Minibinder variants against a bacterial peptide-methionine (R)-S-oxide reductase

The surface covered by this binder is made mostly of loops, with small contributions from strands, and mixes prolines, glycines and aromatic rings with charged side chains. It belongs to a bacterial peptide-methionine (R)-S-oxide reductase, an enzyme that repairs oxidized methionine.

Target sequence: MNKLTEQEAYVILQKGTEPPFSGEYDQHFEEGVYVCRQCENPLFTSEAKFKSGCGWPSFDDCILDGVRESLDNDGRRIEITCARCGGHLGHVFRGEGFTQKDTRHCVNSLSIRFKKSDAKSL

Starting binder, a helical design of 73 residues: SIKRKALNLLIKILNDPEEFKRNDKFVDEFNSVQKELFKKDPKLQIIFAEIEEENGVREGFKIFASVLKKLLN

Computed backbone of the complex, before any changes:
Amino acid sequence: MNKLTEQEAYVILQKGTEPPFSGEYDQHFEEGVYVCRQCENPLFTSEAKFKSGCGWPSFDDCILDGVRESLDNDGRRIEITCARCGGHLGHVFRGEGFTQKDTRHCVNSLSIRFKKSDAKSL
Amino acid sequence: SIKRKALNLLIKILNDPEEFKRNDKFVDEFNSVQKELFKKDPKLQIIFAEIEEENGVREGFKIFASVLKKLLN
């Protein structure tokens, strides 16, 4: 478990949402893997990342068994959490038609950390 | 004004959403304008977030455009 800043804890532990268009990874498109900022569980690949204009990192797919879905406390939205540590990631939306997968994992940059891909190290 | 610039971009998006999805330069311009808008008016950032979380992106853009239109009257 990584130590969290106050802002990271607000998002990951207290289920806060970072301001739109402010996040480190909002406009980030580099080859690699996004892991849970708290426990480093792999969550999303860069291949799934797409531009939505919504102001938060958007992924149309997740790494198998990396993400858990549950009904948000508001009884309306579907929360996504790290399947390993339970840290809050954001929400998932379907029916918007941005890609053929028709799924948008709307993720806080403060919930994830980028690991640059290096095929030789695999 | 930055509000009017943001409204005009939203209208363009709503008139042809597939152009927006396909055109990285258009998305980059929109993102730049939204950043500037929210720097100048942080309350709109909160409003935008609430609208998008409740309604999704396409319907959210429509509702936010209506908010900006009202503020510019």

All structures and outcomes here were computed, and none was checked by experiment. Each step made one swap in the binder and compared it with the baseline, the best design so far. The starting design could not be placed reliably on the target.

Step 1, F30Y in helix 3, ranked higher and became the baseline. The binder now had a defined pose, with the tyrosine against target F21 and G53, hydrogen bonding to the G53 backbone. The added hydroxyl probably supplied an anchor that phenylalanine could not.

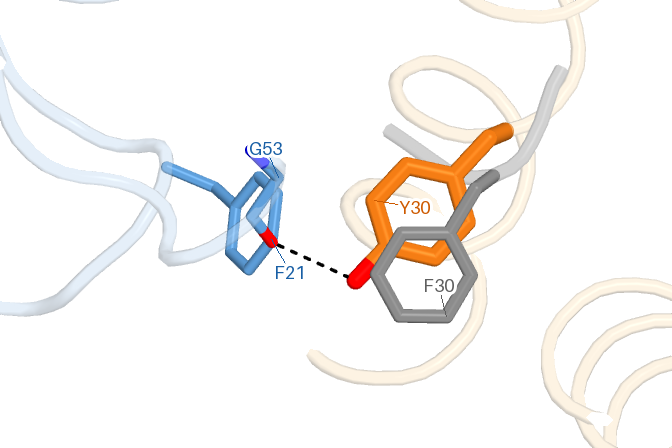
F30Y beside target F21 and G53, with the old side chain gray, the new one orange and target residues blue. Throughout, dashed lines are the polar contacts of just the one model drawn; the discussion ignores those that don't recur across predictions.

Step 2, E54Q in helix 4, ranked far lower and was dropped. The glutamate had formed a salt bridge and a backbone hydrogen bond with target R76. Neutral glutamine left no dependable pose, suggesting that this baseline relied on the charge pair.

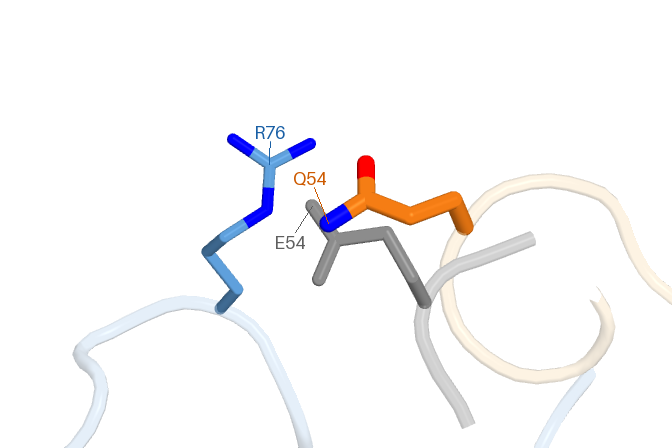
E54Q next to target R76.

In step 3, N31F in helix 3 gave a much poorer predicted binder. The asparagine had rested against target Q27 and hydrogen bonded to it. A bulky phenyl ring cannot make that bond, which may be why the placement became uncertain. N31 stayed.

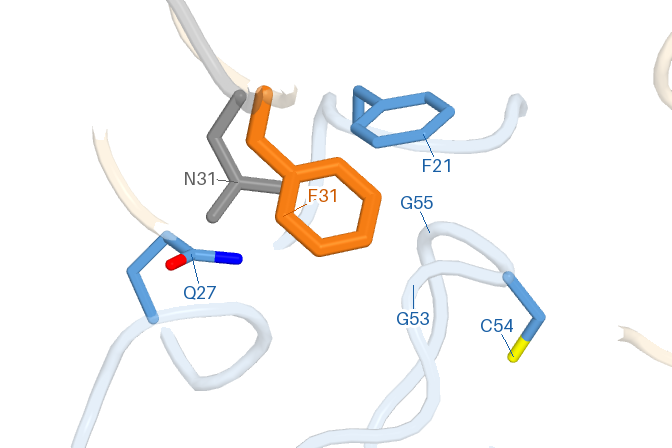
N31F laid onto the baseline pose, near target F21, Q27 and G53.

Step 4, A49L in helix 4, was predicted to diminish binding and was set aside. Leucine kept alanine's contacts with target P20 and W56 and also reached T17. Elsewhere, polar contacts shifted, and binder N31 lost its hydrogen bond to target Q27. The extra bulk may have nudged the whole binder.

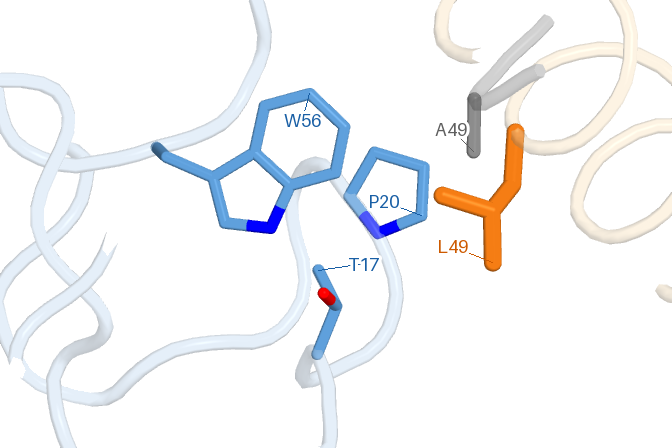
A49L among target T17, P20 and W56.

F61L in helix 5, step 5, ranked far below the baseline. The phenylalanine had lain against target G53, and leucine gave no reliable complex. Glycine leaves its backbone exposed, and a flat ring plausibly covers it better than a branched chain. F61 was retained.

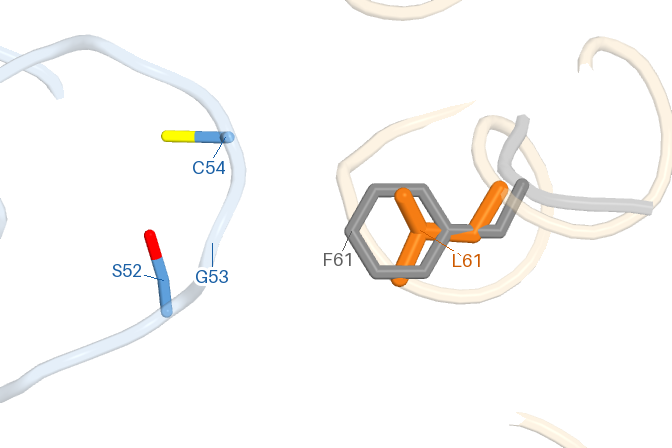
F61L laid onto the baseline pose, by target S52, G53 and C54.

Step 6, V27L in helix 3, was predicted to diminish binding sharply and was discarded. Valine had sat against target K51, whereas the leucine variant could not be confidently positioned. There may have been too little room for a longer side chain.

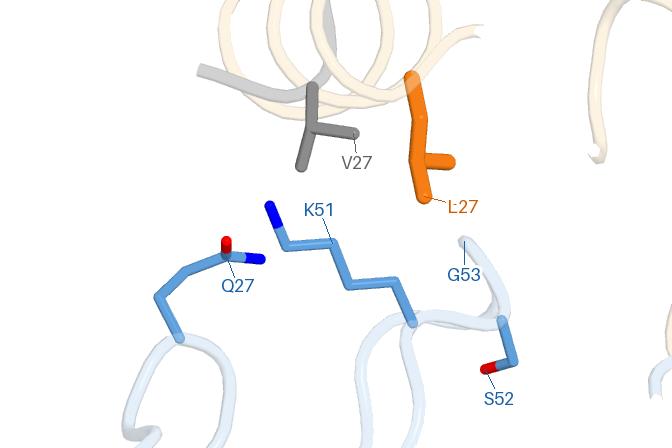
V27L with target Q27, K51, S52 and G53.

Step 7 tried E53S in helix 4, which ranked much lower. The glutamate had hydrogen bonded to target T17. Serine was probably too short to span that gap, and no settled pose remained, so E53 stayed.

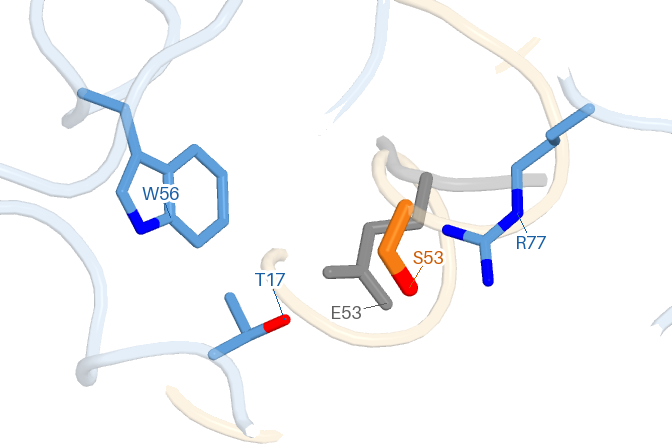
E53S near target T17, W56 and R77.

With A49W in step 8, the design was a poorer predicted binder. Alanine had fitted against target P20 and W56, but tryptophan left the binding mode unresolved. As with leucine, crowding seemed likely, and the baseline still carried only F30Y.

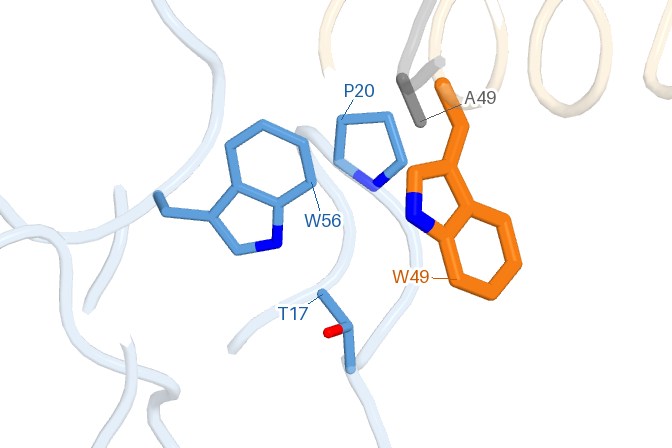
A49W facing target T17, P20 and W56.

Step 9, E52M in helix 4, was predicted to boost binding and was kept. Glutamate had only grazed target C54 and W56, while methionine settled against C54. A flexible, nonpolar chain presumably suited this hydrophobic patch better than a carboxylate, which is costly to remove from water.

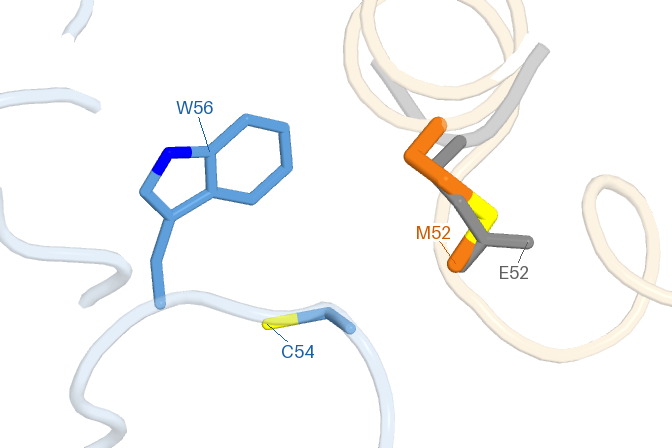
E52M beside target C54 and W56.

In step 10, Y30H ranked higher, making F30H/E52M the baseline. Histidine kept the contact and backbone hydrogen bond with target G53 but gave up tyrosine's contact with F21. Among other shifts, binder K21 gained a hydrogen bond to the target E96 backbone, and binder D24 lost its salt bridge to target K51. The smaller ring may have let the binder sit better while preserving the anchor.

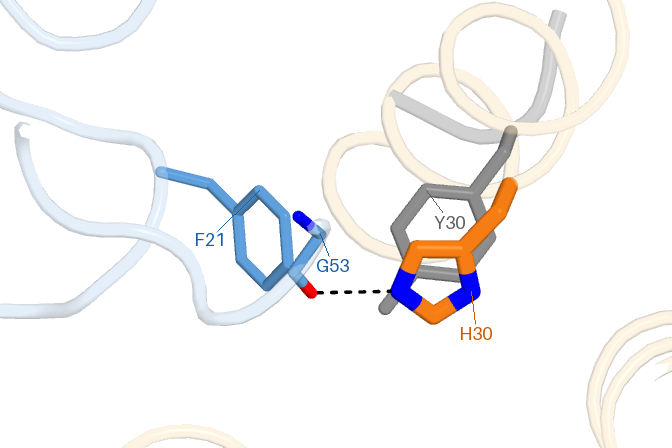
Y30H alongside target F21 and G53.

Step 11, V57M in helix 5, ranked lower and was not kept. Both side chains touched target F98, and methionine also reached S52, C54 and R104, but the backbone hydrogen bond to target E96 disappeared. The wider contact apparently did not repay that loss.

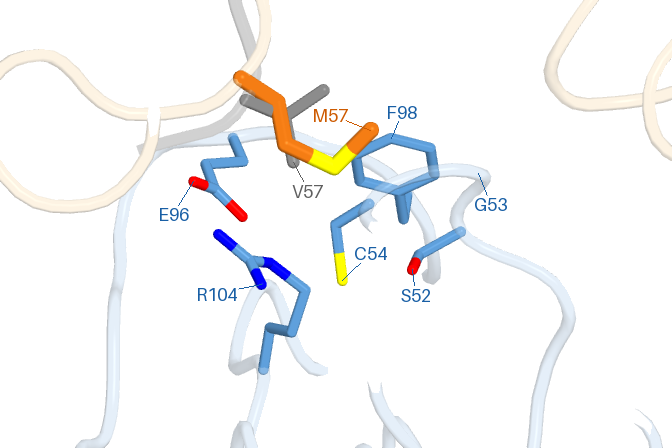
V57M amid target S52, C54, E96, F98 and R104.

Step 12, F48L in helix 4, produced a far poorer predicted binder, so F48 remained. Leucine still met target P20 and F21, and those local contacts did not explain the drop. The salt bridges from binder E53 and E54 to target R77 and R76 were lost, hinting that the ring helped position helix 4.

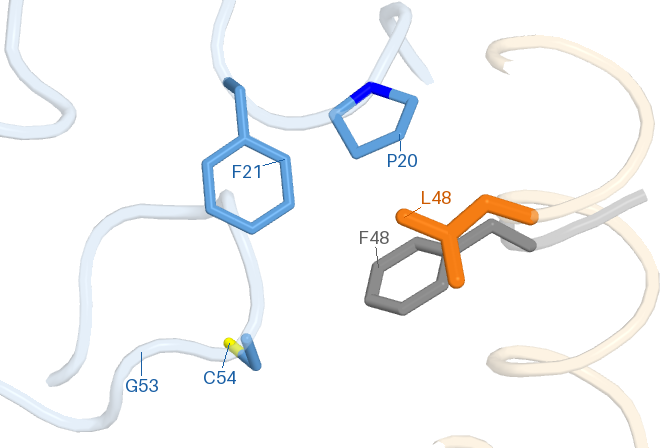
F48L with target P20, F21, G53 and C54.

R22M in helix 2, step 13, was predicted to diminish binding and was dropped. Arginine had only brushed target G97 and F98, and methionine made no lasting contact. Neighboring binder K21 moved its hydrogen bond from the target E96 backbone to that of F98, so the cost may have been indirect.

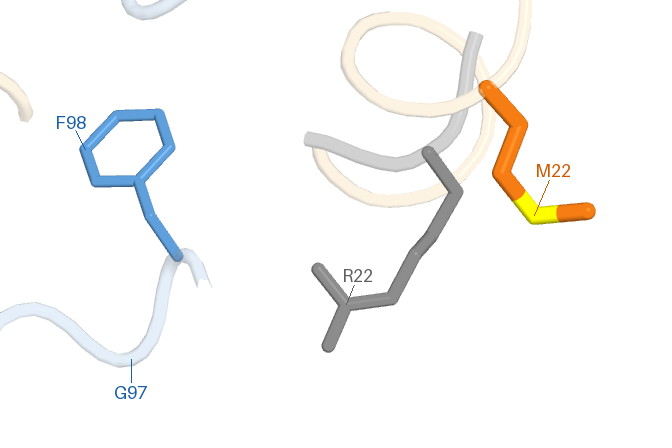
R22M near target G97 and F98.

Step 14, F48Y, ranked about level with the baseline and was not adopted. Tyrosine preserved the contacts with target P20 and F21, added C54 and W56, and hydrogen bonded to the C54 backbone. Those gains may have been offset by the cost of burying a hydroxyl, or by binder Q45 losing touch with target P19.

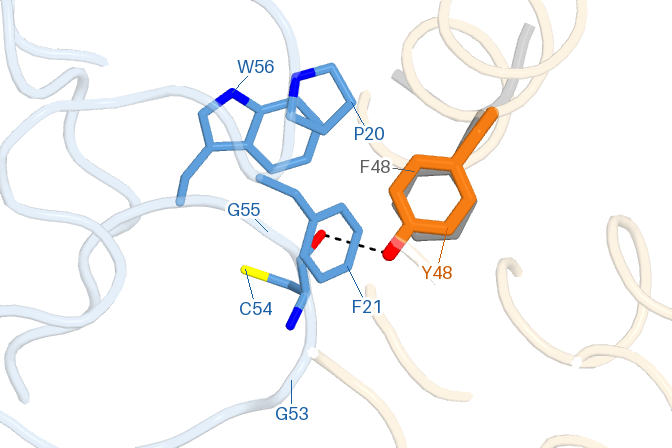
F48Y among target P20, F21, C54 and W56.

Step 15 repeated E54Q, which this time ranked higher and was carried forward. In this baseline, glutamate paired with target R76 but also lay near the negative charge of target D74. Glutamine held R76 through hydrogen bonds and presumably relieved the repulsion, although binder E53 lost its salt bridge to target R77. E52M and Y30H had both entered since step 2, so neither alone could be credited with the reversal.

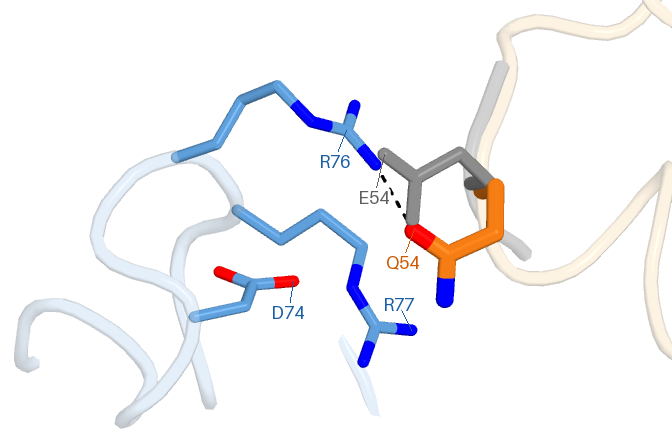
E54Q with target D74, R76 and R77.

In step 16, F38W in helix 3 ranked far lower and was discarded. Phenylalanine had leaned on target F21, and tryptophan gave no trustworthy placement. The larger ring system probably did not fit this aromatic pairing.

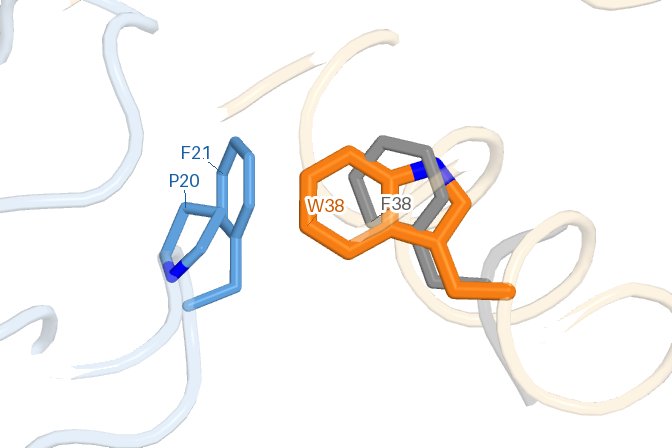
F38W beside target P20 and F21.

Step 17, A49G, gave a better predicted binder and joined the baseline. Glycine only skimmed target P20 and W56, where alanine had made firmer contact. Binder E53 regained its salt bridge to target R77, while binder F61 left target G53. Glycine usually destabilizes a helix, but removing the methyl may have eased a tight fit, consistent with the leucine and tryptophan results.

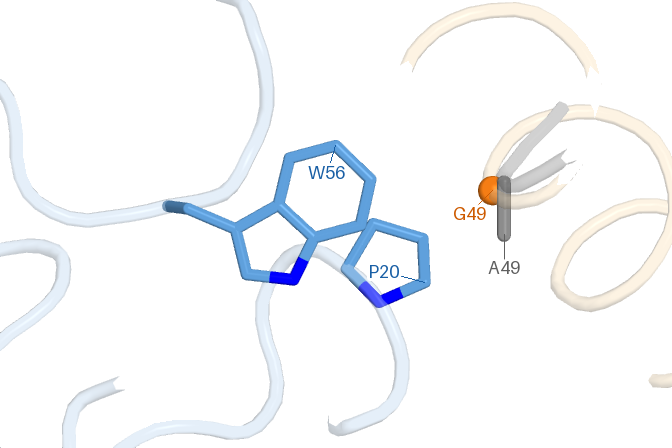
A49G opposite target P20 and W56.

Step 18 repeated E53S and left predicted binding essentially unchanged, so glutamate stayed. Serine kept the backbone hydrogen bond to target R77 but lost the salt bridge and the contacts with target T17. The swaps accepted since step 7 may together have made the interface less dependent on this side chain.

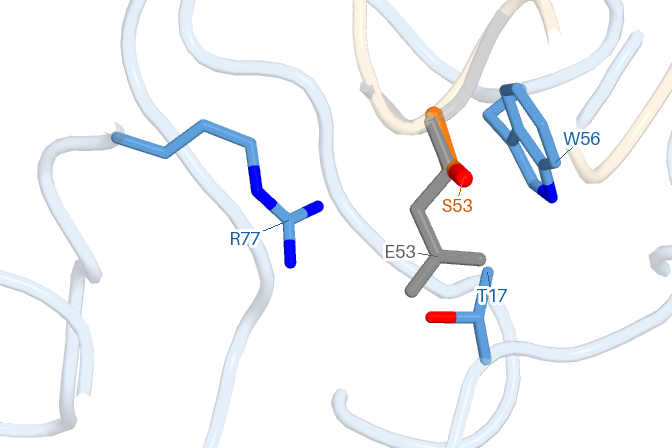
E53S alongside target T17, W56 and R77.

The best design overall was F30H/A49G/E52M/E54Q, which ranked far higher than the start and had a confidently predicted interface.

Final sequence: SIKRKALNLLIKILNDPEEFKRNDKFVDEHNSVQKELFKKDPKLQIIFGEIMEQNGVREGFKIFASVLKKLLN

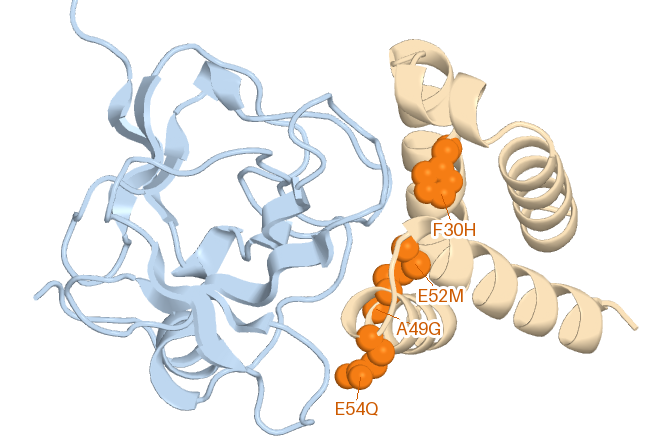
The final complex, with the target pale blue, the binder pale orange and side chains that differ from the start as orange spheres.

For this target, the predictions favor a binder that covers its P20, F21, C54 and W56 with closely fitted, largely nonpolar side chains. On the binder, that means phenylalanine at 38, phenylalanine or tyrosine at 48, methionine at 52 and minimal bulk at 49. Position 30 is best served by a ring that can hydrogen bond to the target G53 backbone, with histidine ahead of tyrosine.

Around that core, the predictions favor binder N31 against target Q27, binder V27 and D28 against target K51, and binder K21, R22 and V57 along the target loop from E96 to F98. Binder F61 outranked leucine, although its contact was absent from the final interface. Preferences near the target's arginines depend on context: glutamine at binder position 54 was favored, and serine at 53 tolerated, only after other swaps were in place. The changes to avoid are extra bulk at binder positions 27, 31, 38, 49 and 57, leucine in place of the rings at 48 and 61, and methionine at 22. Touching more of the target did not by itself make a better predicted binder.